Substitutions in a nanobody against an Acidobacteriota CAP domain-containing protein

Target, a CAP domain-containing protein from an Acidobacteriota bacterium: MRIVSLLGLILGTFFSSNLGLPAGPPDPSAVEKAVHAKINAYRLENGLDRLRWDERLAEQARSHSRRMARREVPFGHSGFRERVRATGVKFSASAENVGENQGYDDPVAQAVEGWLNSKGHRENIEGRYNLTGVGVARTRDGTFYFTQIFMLTRPSE

Starting nanobody (numbered sequentially along the chain): QVQLVETGGGLVQPGGSLKLSCAASGSIYPIDEMGWYRQAPGKQRELVATMDSGGVTKSEDSVKGRFTISRDNAKNTVYLQMNSLKPEDTAVYYCNAWVFGNPAIEYWGQGTQVTVSS

The predicted pose of the binder on its target:
Amino acid sequence: MRIVSLLGLILGTFFSSNLGLPAGPPDPSAVEKAVHAKINAYRLENGLDRLRWDERLAEQARSHSRRMARREVPFGHSGFRERVRATGVKFSASAENVGENQGYDDPVAQAVEGWLNSKGHRENIEGRYNLTGVGVARTRDGTFYFTQIFMLTRPSE
Amino acid sequence: QVQLVETGGGLVQPGGSLKLSCAASGSIYPIDEMGWYRQAPGKQRELVATMDSGGVTKSEDSVKGRFTISRDNAKNTVYLQMNSLKPEDTAVYYCNAWVFGNPAIEYWGQGTQVTVSS
């Protein structure tokens, strides 16, 4: 009598192919929060204050990442002044980091490590700011685009 | 970290002159564009004049011929010569500076009061 492993294979393989396996690439909004958490972990490890998430910055950052992903603008800082002014936030300083990656198991770690290994991007991450927002977009072929905006605001008078 | 420090504001009679100065102290990057904005009470902040590092300027029409912007790129300092001042020029004047490209950074000063009053 042949033991048919069909039931075990069907149940284990088919259900396991959907259960316990990672979904596709992470949702962009989850990636945004993961970048934010990783940047703040780095800042705390280096004796710097946490950056507060501000949705106005995140919305502008997200819009820029989408436009880069749609090839409506080149990868880079084109339109930076318009983005930071469009937040409506009064700031004494604002800066921006952009990044892109594809095919990494951990696109968040790769993006943040890439910025930290670049002097200009690292200086923005280490800068004297109190607000931030991260925006992420993904293309159909799985490329992630990252934008992080930083601001130094003054307390209300 | 860069700070923009404005000087030269004050009280002046109509027809008078003032010269504003703003230095971007602490910058390790060349400043690509510097300029002046103003905000009168109850109004939005508006452009007055800007100059890029190559000397290209923009100004608001209401100040053309009366206000002259200049820069000292070695000192990262921008100036605004204001002549033939009118009561409608009364505002807080803000210095602005920004760096293109890599890195992309914009700065604002705290402002200096200009009051044109008889």
């Amino acid at each position: 009598m042949r033991i048919v492993s069909l039931l075990g294979l069907i149940l284990g393989t088919f259900f396991s192919s959907n259960l316990g396996l990672p979904a596709g690439p992470p949702d962009p909004s989850a990636v945004e929060k993961a970048v934010h958490a990783k940047i703040n972990a780095y800042r705390l490890e280096n004796g710097l204050d946490r950056l507060r998430w501000d949705e106005r910055l995140a919305e502008q950052a997200r819009s820029h990442s989408r436009r880069m992903a749609r090839r409506e603008v080149p990868f880079g800082h084109s339109g930076f002044r318009e983005r930071v002014r469009a937040t409506g936030v009064k700031f004494s300083a604002s800066a921006e980091n952009v990044g892109e990656n594809q095919g990494y198991d951990d696109p968040v770690a790769q993006a943040v490590e890439g910025w930290l290994n670049s002097k200009g991007h690292r200086e923005n991450i280490e800068g004297r700011y109190n607000l931030t927002g991260v925006g992420v977009a993904r293309t159909r072929d799985g490329t992630f685009y990252f934008t992080q905006i930083f601001m130094l605001t003054r307390p209300s008078e | 970290q860069v700070q923009l420090v404005e000087t030269g504001g004050g009280l002046v009679q109509p027809g008078g002159s003032l010269k504003l100065s703003c230095a971007a102290s602490g910058s390790i990057y060349p400043i690509d564009e510097m300029g002046w904005y103003r905000q009168a009470p109850g109004k939005q902040r508006e452009l007055v004049a800007t100059m890029d590092s190559g000397g290209v300027t923009k100004s608001e029409d209401s100040v053309k011929g009366r206000f002259t912007i200049s820069r000292d790129n070695a000192k990262n300092t921008v100036y605004l010569q204001m002549n033939s001042l009118k009561p409608e020029d009364t505002a807080v004047y803000y210095c602005n500076a920004w760096v293109f490209g890599n890195p992309a950074i914009e700065y604002w000063g705290q402002g200096t009061q200009v009051t044109v009053s008889s």

All structures and binding effects described here were predicted by computation, not measured.

(1) The first candidate carried P103->A in CDR3, where the proline had only grazed target N124. It ranked worse than the starting design, which remained the current lead. A103 lay loosely against target H77, E96, G120 and N124, and binder I28 gained contact with target E123. The loop may have lost proline's rigidity without gaining firm packing.

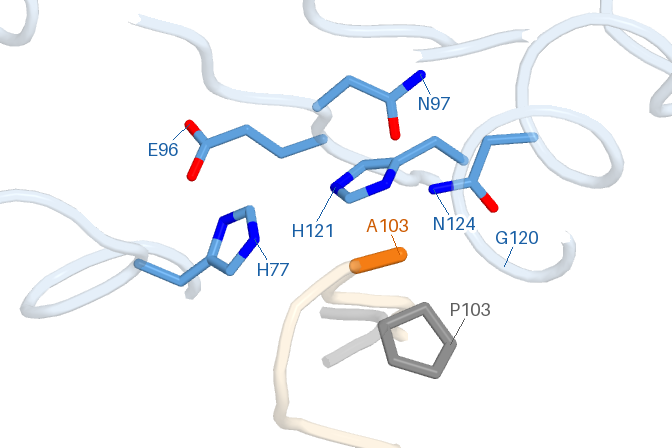
P103->A, with the old side chain in gray, the new one in orange, and target H77, E96, N97, G120, H121 and N124 in blue. Dashes in these pictures mark polar contacts in a single prediction; the text counts only contacts that most of the models share.

(2) Y29->F in CDR1 was combined with F100->V and P103->A in CDR3. Y29 had hydrogen-bonded to target E123, F100 had lacked a stable contact, and P103 had grazed target N124. The candidate outperformed the start in silico and became the current lead. F29 lost the hydrogen bond, but V100 rested against target H77, and A103 against target G120 and H121. The binder backbone gained hydrogen bonds from N102 to target H77 and H121 and from A104 to target N124, while losing one from G101 to target H77. Since P103->A alone had ranked worse, the gain probably needed at least one companion substitution, perhaps to reseat the loop.

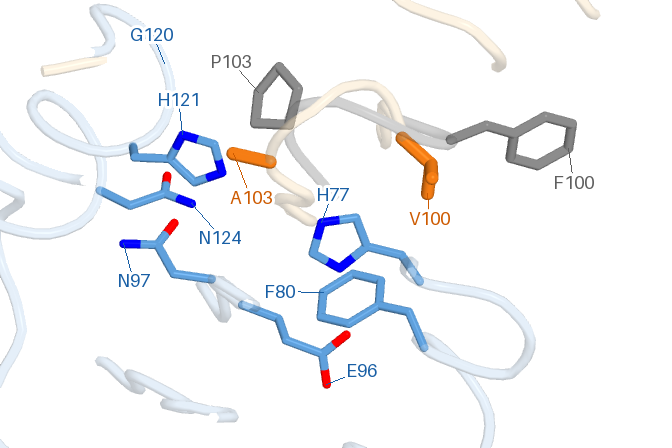
P103->A and F100->V beside target H77, G120, H121 and N124.

(3) E106->F replaced a CDR3 glutamate that formed salt bridges with target R81 and R85, contacted target F80 and F91, and shared a backbone hydrogen bond with target S94. It was predicted to diminish binding greatly. No reliable complex could be modelled, probably because a bulky, neutral ring cannot balance the two arginines.

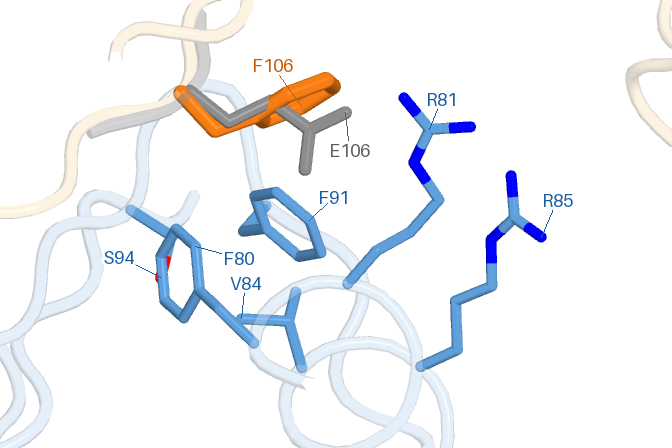
E106->F with target F80, R81, R85, F91 and S94.

(4) A103->G removed the methyl group from a residue lying against target G120 and H121. This candidate underperformed the current lead in silico. G103 made only glancing contacts, and the backbone of binder A104 lost its bond to target N124. Less packing and greater flexibility may have loosened the loop.

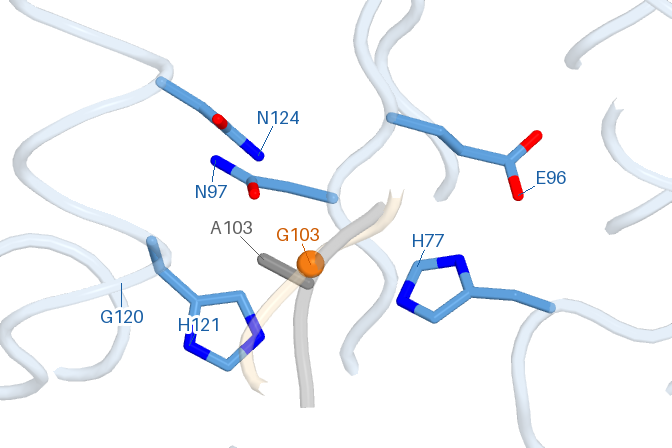
A103->G among target H77, E96, N97, G120, H121 and N124.

(5) F29->D, E33->K and A104->G were made together. In CDR1, F29 had no persistent partner, while E33 formed a salt bridge with target R81. A104 contacted target H77 and F80 and bonded through its backbone to target E96 and N124. The candidate ranked far worse and could not be placed on the target with confidence. Repulsion between K33 and target R81 was a plausible cause, although it could not be separated from the other changes.

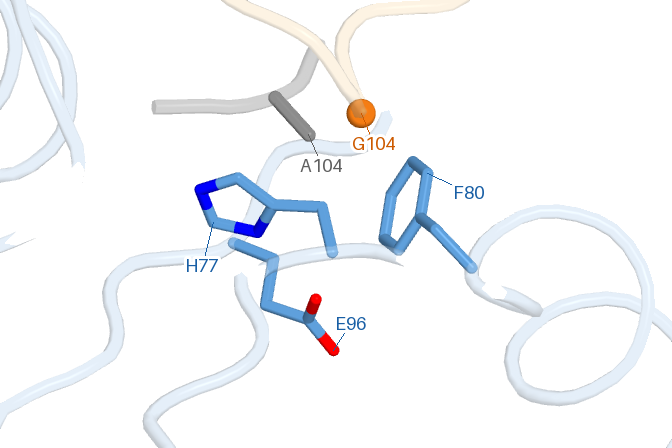
A104->G next to target H77, F80 and E96.

(6) V100->I and N102->Y enlarged two CDR3 residues. V100 had leaned on target H77, and the N102 backbone had bonded to target H77 and H121. Predicted binding was sharply diminished. Those contacts survived and Y102 added packing against target H121, but hydrogen bonds from binder N96 to target R81 and from binder A104 to target N124 disappeared. The added bulk may have shifted other parts of the loop.

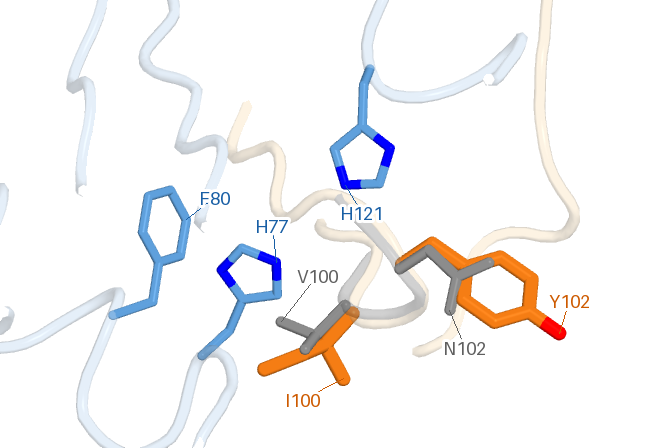
N102->Y and V100->I with target H77, F80 and H121.

(7) The next candidate combined S27->D, G101->V and Y107->F. S27 in CDR1 had no stable contact, while in CDR3, G101 brushed target H77 and Y107 lay against target A93. It ranked far below the current lead. F107 kept its contact, but V101 found no partner, D27 sat near the likewise negative target E123, and binder A103 no longer packed against target G120 and H121. Charge repulsion or the loss of glycine's backbone freedom could have been responsible.

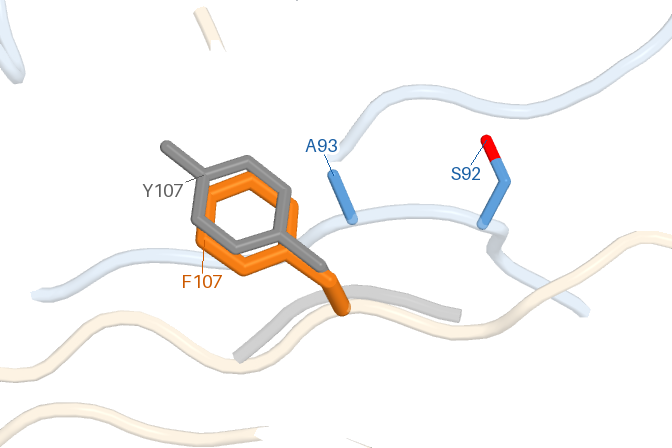
Y107->F beside target S92 and A93.

(8) S27->D was joined by V100->L and G101->E. S27 had been free of the target, whereas V100 met target H77 firmly and G101 did so lightly. In silico, the combination underperformed by a wide margin. L100 still reached target H77, but neither new carboxylate found a partner. Binder N102 lost its backbone bond to target H77, and binder A103 its contact with target G120, suggesting that this turn accommodated larger residues poorly.

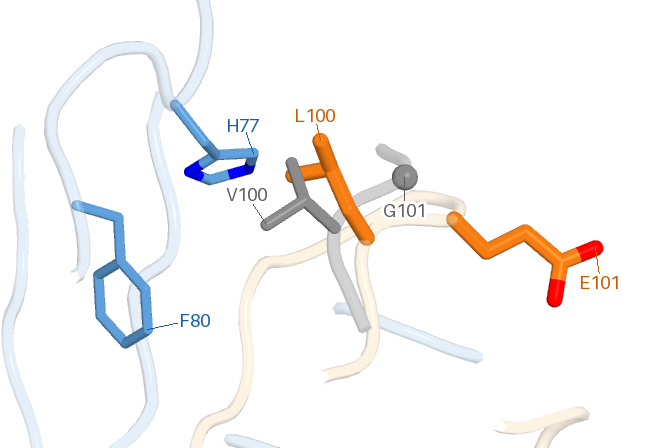
V100->L and G101->E near target H77 and F80.

(9) N102->L and I105->E changed, respectively, a residue whose backbone bonded to target H77 and H121 and one resting on target A95. The pair was predicted to diminish binding substantially. L102 retained both bonds, but E105 only skimmed target F80, S94, A95 and N124, and binder V100 lost contact with target H77. An unpaired charge on a partly nonpolar surface was a possible cost, though the leucine may also have contributed.

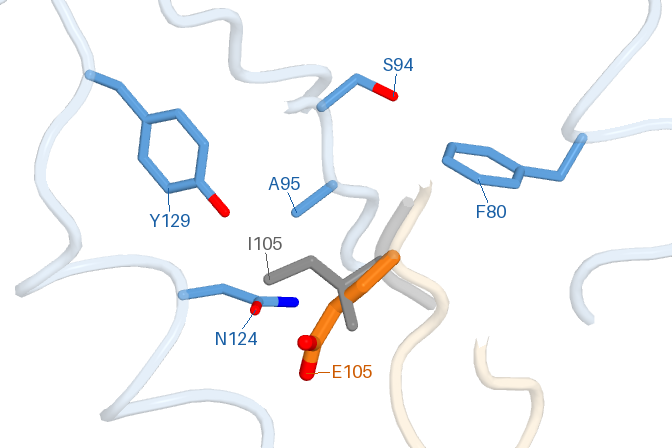
I105->E with target F80, S94, A95, N124 and Y129.

(10) N96->E, G101->T and Y107->F all lay in CDR3. N96 had hydrogen-bonded to target R81, G101 had brushed target H77, and Y107 had covered target A93. The candidate ranked far worse. E96 did form a salt bridge with target R81, the T101 backbone bonded to target R2, and F107 kept its contact. However, binder V100 and N102 lost their hold on target H77, and binder A103 on target G120. Disturbance of this turn may have outweighed the new interactions.

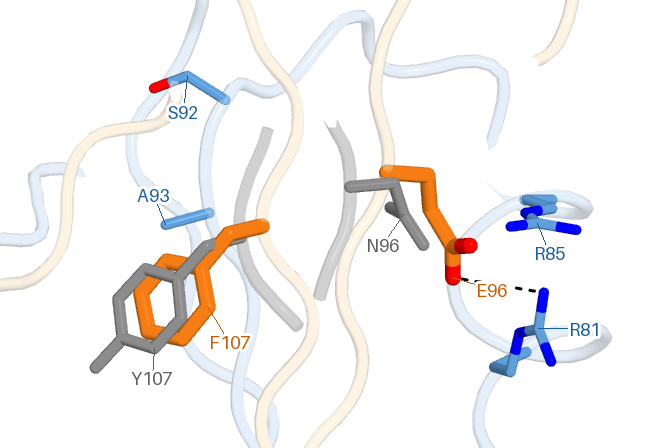
N96->E and Y107->F with target R81, R85, S92 and A93.

(11) F29->Y restored the starting residue at a position then lacking stable contacts, and E106->Y replaced the glutamate bridging target R81 and R85. This candidate underperformed heavily in silico and yielded no dependable binding geometry. Because the starting design had formed an interface with Y29, and E106->F alone had behaved like this pair, replacing the glutamate was the likelier cause.

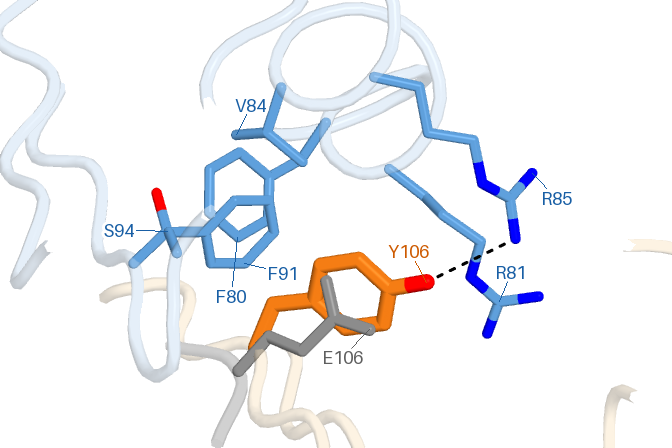
E106->Y among target F80, R81, V84, R85 and F91.

(12) I105->P altered the residue lying on target A95. A large loss of binding was predicted, and the complex could not be modelled with confidence. In the current lead, the flanking A104 and E106 paired with the backbone of target E96 and S94, so proline's constrained ring probably disrupted this strand-like arrangement.

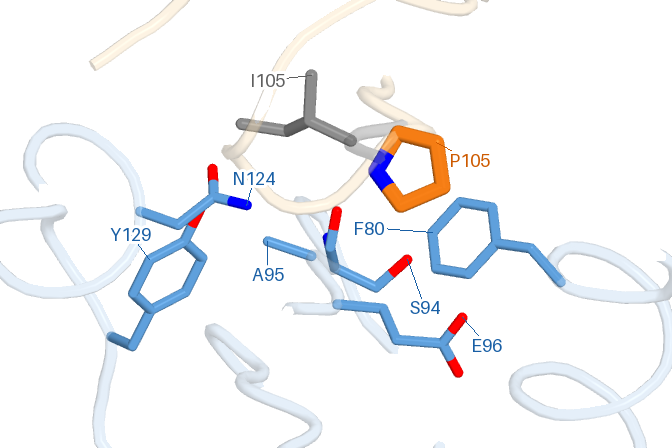
I105->P laid onto the current lead's pose, with target S94, A95, E96 and N124.

(13) I105->S put a small polar residue in place of the same isoleucine on target A95. It was predicted to boost binding, and the candidate became the current lead. S105 preserved the contact, binder Q1 gained hydrogen bonds to target Y129 and the backbone of target R128, and binder I28 reached target K119. The site evidently needed no large hydrophobic group, and a smaller one may have let the nanobody settle closer.

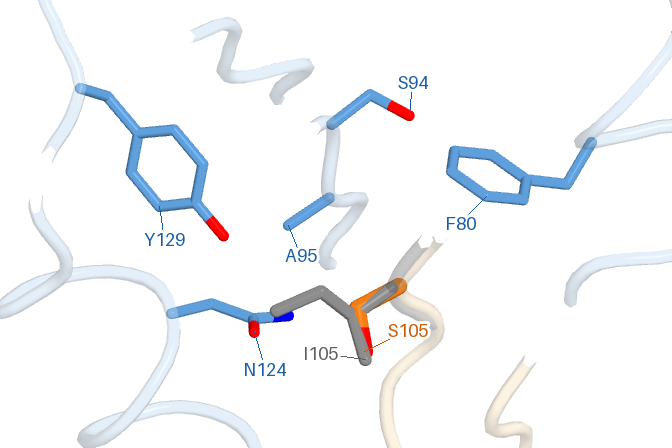
I105->S beside target F80, S94, A95, N124 and Y129.

(14) I28->S in CDR1 was paired with W98->F in CDR3. I28 had contacted target K119 and E123, and W98 had lain along target R81. The candidate ranked better and was carried forward as the current lead. S28 hydrogen-bonded to target E123, and F98 contacted both target F80 and R81, although binder Q1 lost its bond to target Y129. A hydroxyl plausibly suited the charged helix surface and the smaller ring may have fitted more neatly, but neither substitution was tested alone.

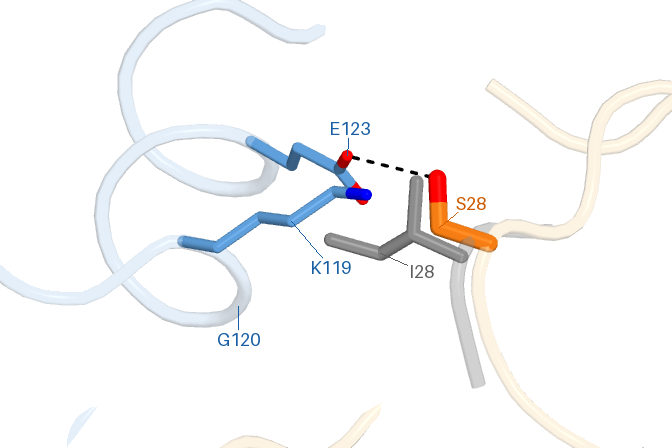
I28->S with target K119, G120 and E123.

(15) N102->T and S105->Y were introduced together. The N102 backbone had bonded to target H77 and H121, and S105 had sat against target A95. Relative to the current lead, the candidate ranked far worse. Those interactions persisted, T102 added packing against target H121, and binder Y107 gained a hydrogen bond to target Y129. The contacts did not explain the decline.

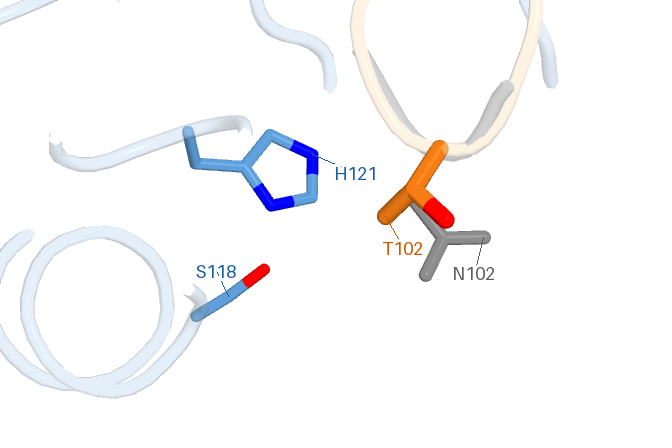
N102->T next to target S118 and H121.

Candidate 14 was the best overall. It carried I28->S, Y29->F, W98->F, F100->V, P103->A and I105->S, ranked far better than the start, and had a confidently predicted interface.

Final sequence: QVQLVETGGGLVQPGGSLKLSCAASGSSFPIDEMGWYRQAPGKQRELVATMDSGGVTKSEDSVKGRFTISRDNAKNTVYLQMNSLKPEDTAVYYCNAFVVGNAASEYWGQGTQVTVSS

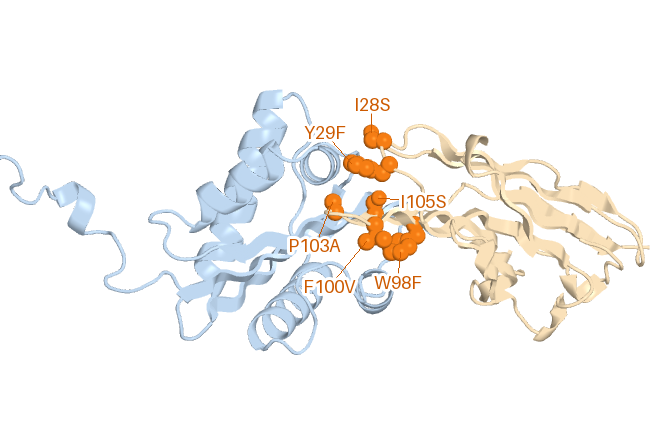
The final complex, with the target in pale blue, the binder in pale orange, and side chains that differ from the start as orange spheres.

The predictions favored a CDR3 running along a target strand, with binder A104, E106 and W108 (the first framework residue after the loop) bonded to the backbone of target E96, S94 and S92. They also favored acidic partners for the target's helical arginines: binder E106 paired with target R81 and R85, while binder E33 and the neutral N96 engaged target R81. Compact side chains suited the surrounding sites, with binder V100 on target H77, A103 on target G120 and H121, S105 on target A95, and S28 bonded to target E123. Binder F98 supplied aromatic packing against target F80 and R81, as F29 did against target K119 and G120 in the final model.

The predictions disfavored aromatic residues at binder position 106, proline at 105 and glycine at 103. Every candidate that replaced binder G101 or N102, reversed the charge at 33, or placed aspartate at 27 or glutamate or tyrosine at 105 also ranked far worse, although those substitutions were only seen in combinations.